User: A phenylalanine on a strand of Cas2, a bacterial CRISPR-associated endoribonuclease, lies where the two helices and the strand of a 66-residue minibinder meet.

The target is: MTVSRMRNGWRIVWCLAVYDCPMTEREERRDYTLFRKKLLQENFLQLQYSLYVKHYPTYAQANAVIERLRSNIPAGASVAFFFVTDKQWAMTEEFYGTKKTKQKPDEYEQIDLF

The starting binder is: QDEEEEEENIRRIFELIMELIELMKQLRYADPEEREKLKKKLKELWRELIREAKKADAGVFIFRNQ

Predicted complex (target, then binder):
């Protein structure tokens, strides 16, 4: 069984992690820092504040990592994981309107935008 | 067509993600009183993102630890 049989326009290329954390209190800031460390330990690359990305060749690999990260999400925090194809990832650049912002997009930009 | 609608849904989700990130950036530098306004906007955007992700049945997983 292959991933290609799940949905016709759906392929796993990039796993985006967006972390929604209010950081007004010390515990909230500490929890953000700890979760950020876990993302980096899983080899996610920080593109900008609260936005992390990791490329996976299969959905199974991405899902396994998400399951590991799930247990590290602190109470009261929210994390969204987005599975996008190369085509959909390119759409984020077109929608965002610029790749020259102060963001640190070097790792992903060089795959598609160079 | 169904493919066109899915692409439009994905674009809308990306719009919400970009707005969410922008608000989180503003929150980093906000005064205490601005912080409360931004938190309210963030909560609304997060709810909208969840609604759009569920409607689209796209490759989006949203996890909340409550």
């Amino acid at each position: 069984m292959t991933v290609s049989r799940m949905r016709n326009g759906w392929r796993i290329v990039w796993c985006l992690a967006v972390y929604d954390c209010p950081m007004t209190e010390r515990e909230e800031r500490r929890d953000y820092t700890l979760f950020r460390k876990k993302l980096l330990q899983e080899n996610f690359l920080q593109l900008q504040y609260s936005l992390y990305v990791k490329h996976y060749p299969t959905y199974a690999q991405a899902n396994a990592v998400i399951e590991r990260l799930r247990s590290n999400i602190p109470a009261g925090a929210s994390v969204a994981f987005f599975f996008v194809t190369d085509k959909q990832w390119a759409m984020t650049e077109e929608f965002y309107g610029t790749k020259k912002t102060k963001q640190k997009p070097d790792e992903y930009e060089q795959i598609d935008l160079f | 067509q169904d493919e066109e609608e899915e692409e439009e849904n994905i674009r809308r989700i990306f719009e919400l993600i970009m707005e969410l990130i922008e608000l989180m950036k503003q929150l980093r530098y906000a005064d205490p009183e601005e912080r409360e306004k931004l938190k309210k906007k963030l909560k609304e955007l997060w709810r909208e993102l969840i609604r759009e992700a569920k409607k689209a049945d796209a490759g989006v997983f949203i996890f909340r630890n409550q």

What evidence do we have about replacements in this binder?

Reply: Every structure and outcome here is a computed prediction, untested by experiment. Each trial builds on the current lead, the best design so far.

User: In the binder, I17 touches target V18 and F82, R35 touches target T24, and F63 lies against target R70 and I73. Which way does binding move with I17E+R35L+F63Y?

Reply: Downward, as predicted. No reliable bound arrangement emerges. Burying a glutamate among hydrophobic residues is a plausible cause, though the replacements cannot be separated.

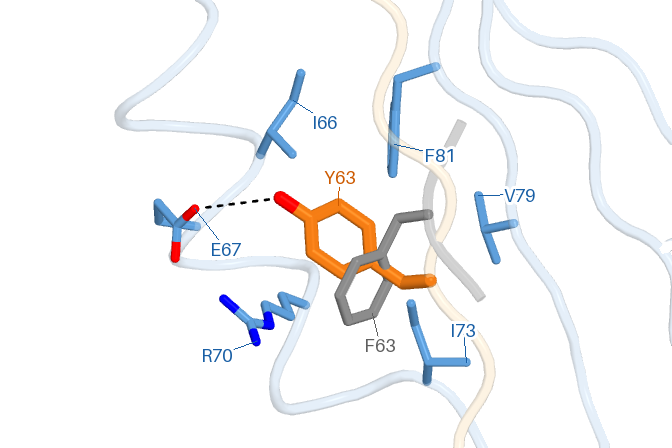
F63Y near target R70, I73 and V79, with the old side chain gray, the new one orange and target residues blue. Only one of the repeated predictions is pictured each time, with dashes for its possible hydrogen bonds; some don't hold up in repeat predictions, and the text doesn't count them.

User: On the binder's strand, F61 touches target Y59 and F83, and N65 hydrogen-bonds to target I73, G76 and A77. Does F61G+N65Q sacrifice binding strength?

Reply: No, predicted strength is preserved, but the pair is not kept. G61 only grazes the target, and Q65 retains just a contact with target I73. The contacts don't explain this tolerance.

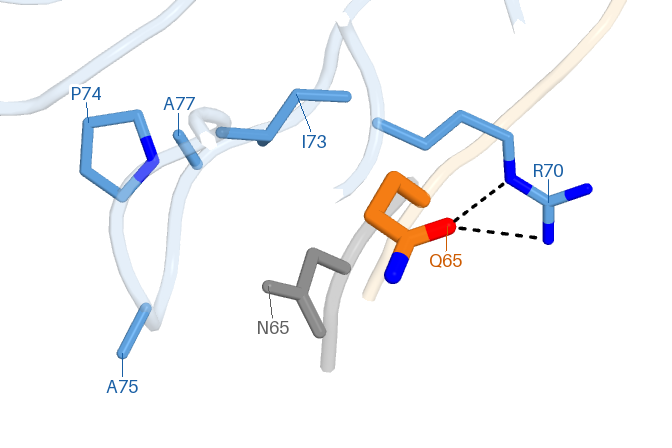
N65Q beside target I73, P74 and A75.

User: Binder R35, on the second helix, touches target T24. True or false: R35V alone would favor binding.

Reply: False; modelled binding is unaffected, and the lead stays. Valine makes no lasting contact, so the arginine's seems dispensable.

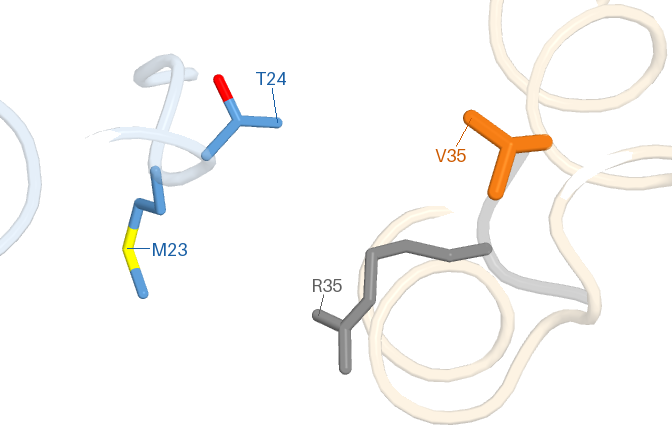
R35V near target M23 and T24.

User: On the first helix, I17 meets target V18 and F82, and I21 meets target Q48 and L51. After I17A+I21F, is the target bound more or less avidly?

Reply: Less avidly, the prediction suggests, with no dependable placement of the binder. Alanine may leave a cavity, phenylalanine may crowd its neighbors, or both.

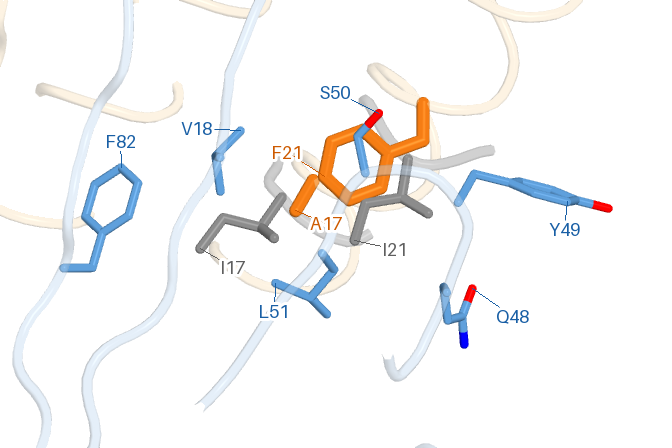
I17A+I21F among target V18, Q48, L51 and F82.

User: I21 touches target Q48 and L51, while I50 has no stable target contact. How does I21S+I50L stack up against the current lead?

Reply: Ahead in predicted binding, so it becomes the lead. S21 hydrogen-bonds to target Q48 and the backbone of target Y49, while L50 still makes no stable contact. A small hydroxyl probably suits this polar spot, although serine isn't tested alone.

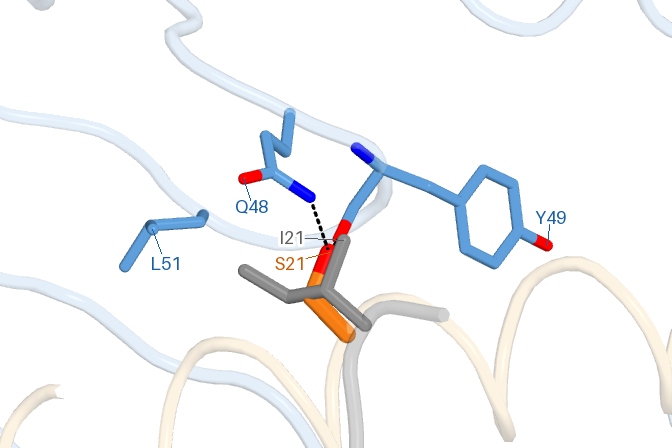
I21S beside target Q48, Y49 and L51.

User: Binder M24 nestles against target V18, Y19, Y49 and S50. Is the M24F variant a poorer binder?

Reply: Yes, it is predicted to be poorer. The ring gains target D20 and C21 but loses V18, and binder W46 loses target A80. Flexible methionine may fit where a rigid ring shifts the interface.

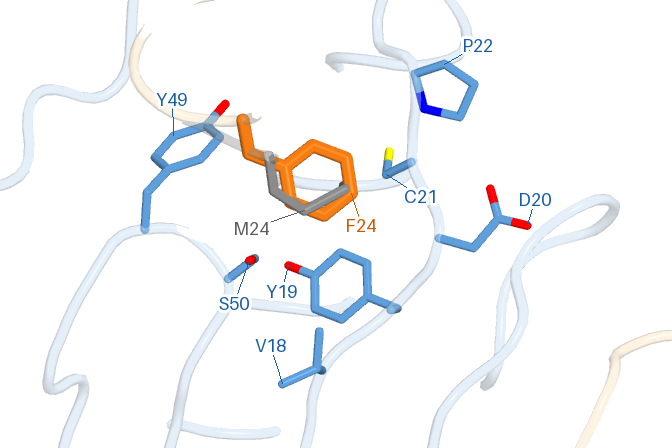
M24F among target V18, Y19, D20, C21 and Y49.

User: Binder L20 only brushes target L16. Which direction does binding take with L20H?

Reply: Sharply upward in the prediction, making this the new lead. H20 rests against target D20 and hydrogen-bonds to it, while binder L27 gains target P22 and T24. Histidine probably gives the carboxylate a partner that leucine cannot provide.

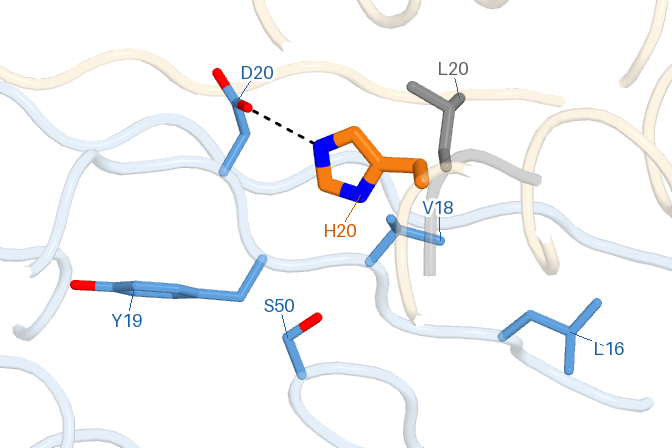
L20H near target L16, V18 and D20.

User: G59, in the loop before the binder's strand, makes a backbone hydrogen bond with target F83. Does G59K cost binding strength?

Reply: No, computed strength improves, and K59 is carried forward. It keeps that bond and lies against target Y59 and F83. Lysine's long hydrocarbon stem likely covers aromatic surface that glycine leaves bare.

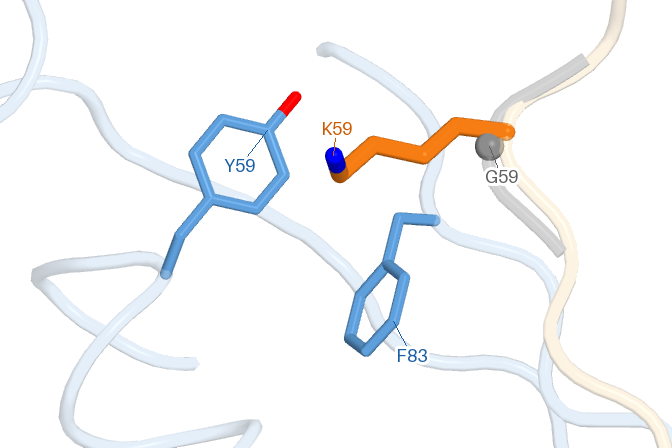
G59K beside target Y59 and F83.

User: I10 touches target Q88 and M91, K43 has no steady partner, and W46 covers target V18, D20 and A80. True or false: I10T+K43R+W46F would favor binding.

Reply: False; it is predicted to disfavor binding. T10 adds a hydrogen bond to target Q88, R43 stays unpartnered, and F46 trades target V18 for S78. Binder S21 loses its bonds to target S50, which may matter, but no single replacement can be blamed.

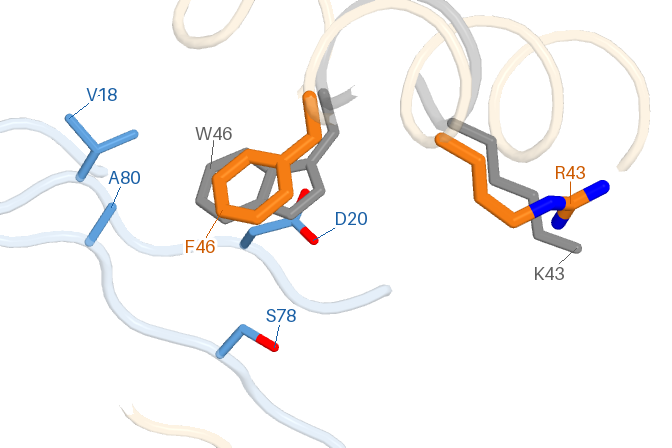
W46F+K43R, with target V18, D20, S78 and A80.

User: Binder R28 touches target Y49 and F114 and sits near the like charge of target R29. W46 still covers target V18, D20 and A80. Is binding more or less avid after R28W+W46R?

Reply: Far less avid, according to the model. W28 contacts target M23, R29, Y32 and Y49, and R46 forms a salt bridge with target D20. However, position 46 loses its hydrophobic contacts and S21 its bonds to target S50. Those losses may outweigh the gains.

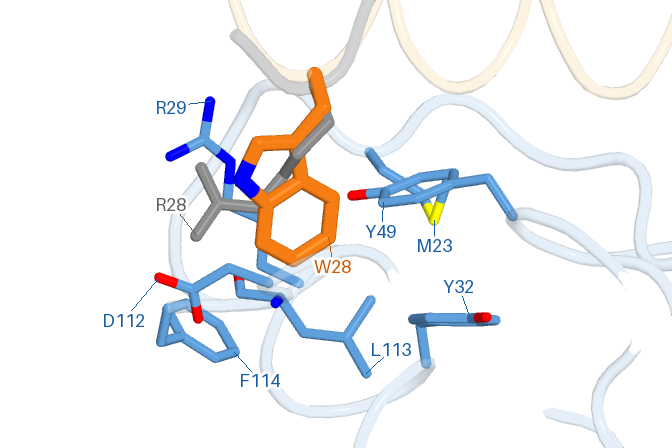
R28W near target M23, R29, Y32 and Y49.

User: R28 still sits by target R29, L42 grazes target D20, and A58 makes no regular contact. How does R28A+L42K+A58V compare with the current lead?

Reply: It is predicted to come out ahead, and all three are kept. A28 touches only target Y49. K42 forms a salt bridge with target D20 and a hydrogen bond to the backbone of target C21, while V58 skims target F82 and F83. Relieving repulsion and pairing the aspartate could both help, but their shares are unknown.

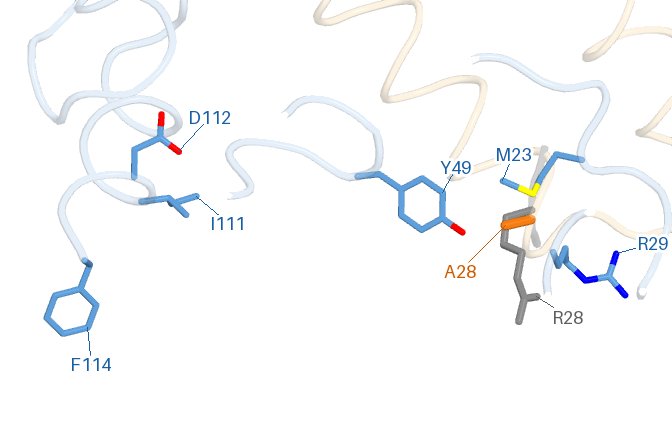
R28A near target M23, R29 and Y49.

User: Binder S21 now hydrogen-bonds to target S50 and the backbone of target Y49. Does S21V make a poorer binder?

Reply: Yes, poorer in the prediction. Valine touches target Q48 and L51, as isoleucine did, but lacks the hydrogen bonds. This supports the idea that the hydroxyl matters here.

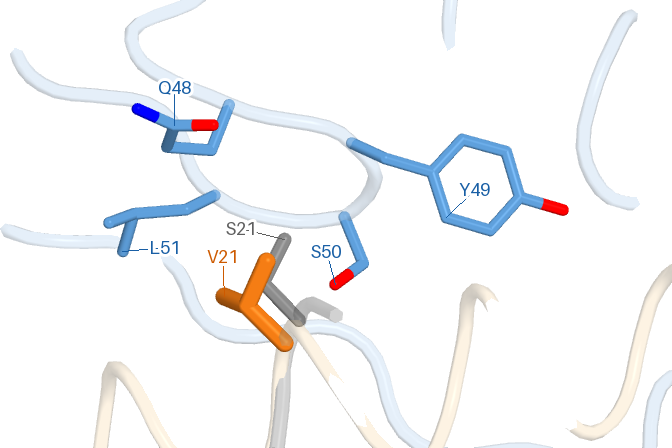
S21V among target Q48, Y49, S50 and L51.

User: Binder W46 lies over target V18, D20 and A80. Where does binding go with W46F alone?

Reply: Nowhere; predicted binding stays flat, and W46 remains. Phenylalanine keeps target D20 and A80, so a smaller aromatic ring seems sufficient in this lead.

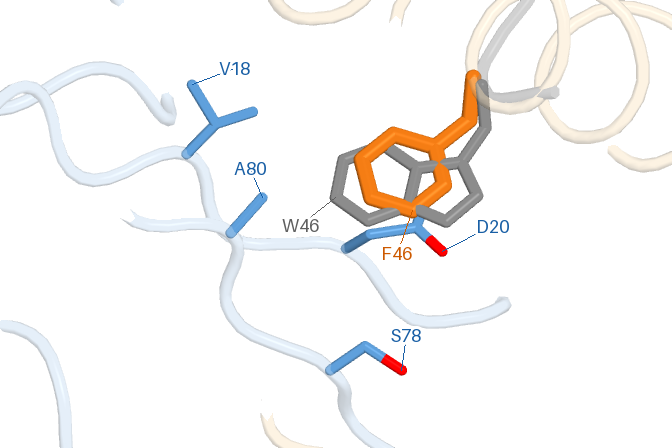
W46F over target V18, D20 and A80.

User: V60, on the binder's strand, touches target F82. Does V60T give up binding strength?

Reply: No, computed strength holds, and the lead is unchanged. Threonine keeps the contact, probably because it shares valine's branched shape.

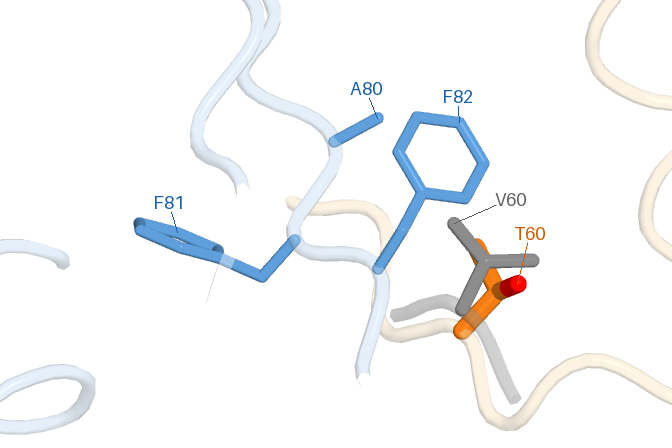
V60T beside target F82.

User: Binder L27 touches target M23, and binder P32 has no lasting target contact. True or false: L27Y+P32G would favor binding.

Reply: False; modelled binding suffers. Y27 spreads across target P22, M23 and T24, and G32 stays out of contact, while binder K42 loses its bond to target C21. The ring may displace that loop, or glycine may loosen the binder's second helix.

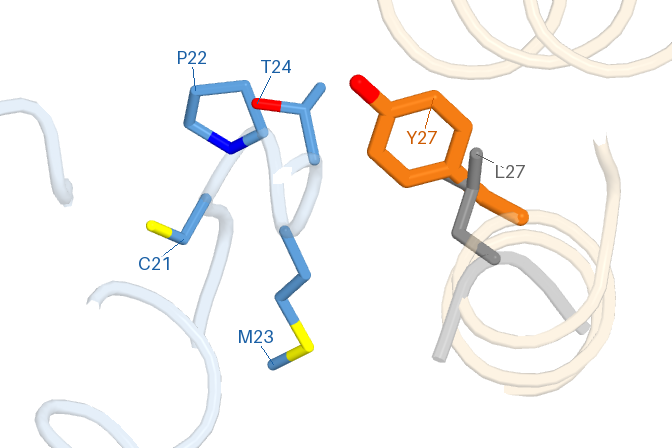
L27Y against target P22, M23 and T24.

User: I10 meets target Q88 and M91, and V60 meets target F82. Does I10T+V60T bind more or less avidly?

Reply: Apparently neither; predicted binding is unchanged, so neither is kept. Both threonines retain their contacts. T10 gains a hydrogen bond to target Q88 as binder E6 loses one, perhaps an even exchange.

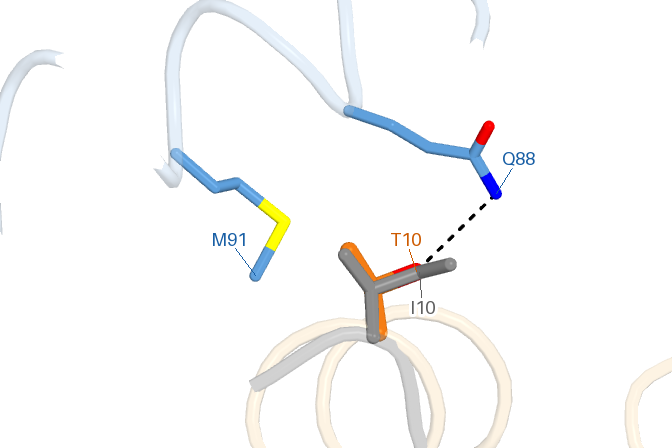
I10T beside target Q88 and M91.

User: Binder M18 touches target Q48 and Y96, and L27 touches target M23. Where does M18S+L27Y stand against the current lead?

Reply: Behind it in predicted binding. S18 hydrogen-bonds to target Q48 but loses Y96, and Y27 trades target M23 for P22 and T24. Both variants with Y27 fall behind, which makes it a suspect, though it never appears alone.

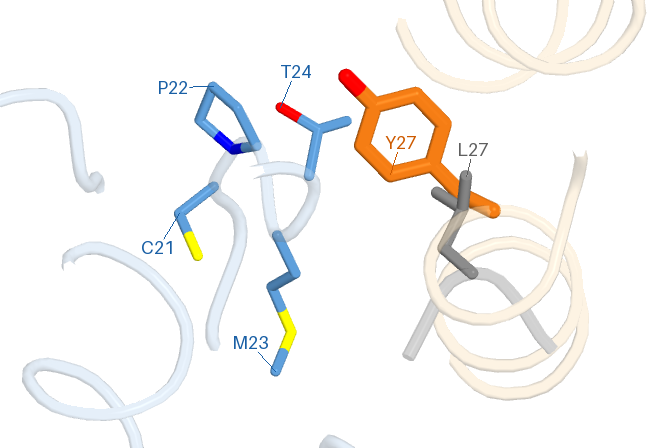
L27Y near target C21, P22, M23 and T24.

User: K43, on the binder's second helix, has no steady target partner. Is the K43R variant a poorer binder?

Reply: No, it is predicted to be equivalent, and K43 stays. Arginine keeps the charge and also finds no partner. Thus I10T, K43R and W46F each appear tolerated in this lead, leaving their joint setback in an earlier one unexplained.

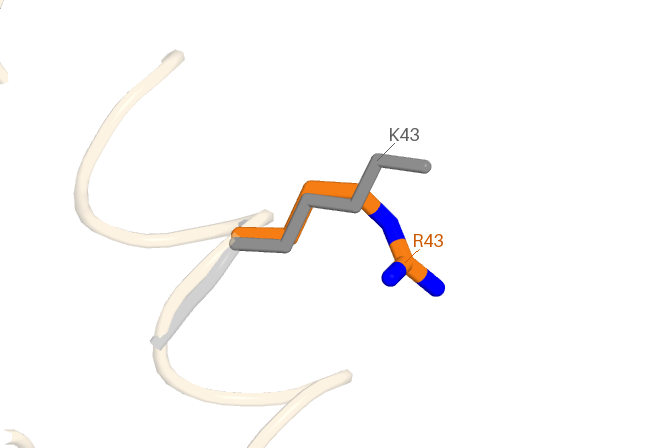
K43R, with no target residue close enough to be drawn.

User: Which design is best overall?

Reply: The one carrying L20H+I21S+R28A+L42K+I50L+A58V+G59K, which is predicted to bind far better than the start, with a confidently modelled interface.

Its sequence is: QDEEEEEENIRRIFELIMEHSELMKQLAYADPEEREKLKKKKKELWRELLREAKKADVKVFIFRNQ

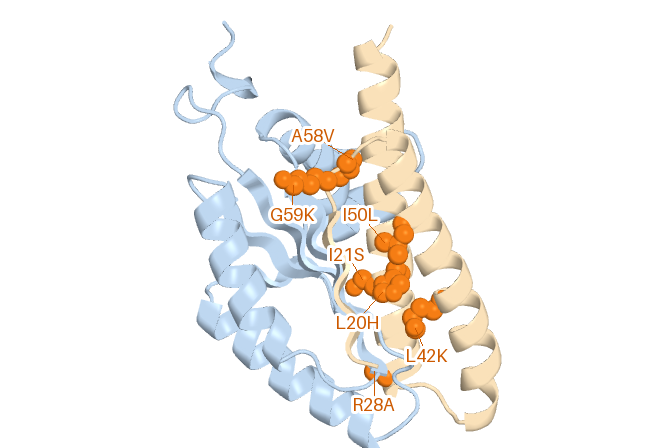
The final complex, with the target pale blue, the binder pale orange and the side chains that differ from the start as orange spheres.

User: What does this target want from a binder?

Reply: The predictions favor a hydrophobic center with well-placed polar partners. Binder I17, L49 and V60 gather around target F82, and the binder's strand pairs with the target's backbone. Position 46 accepts tryptophan or phenylalanine over target A80, and position 24 prefers methionine to phenylalanine.

The clearest single gain is histidine at 20, facing target D20, which lysine at 42 also pairs with. Serine at 21 suits target Y49 and S50, and lysine at 59 suits target Y59 and F83. Positions 10, 35, 43 and 60 tolerate the modest changes tried.

The predictions argue against valine at 21 and a rigid ring at 24. Less certainly, since these come only in combinations, they disfavor glutamate or alanine at 17, phenylalanine at 21, tyrosine at 27, and tryptophan at 28 together with arginine at 46.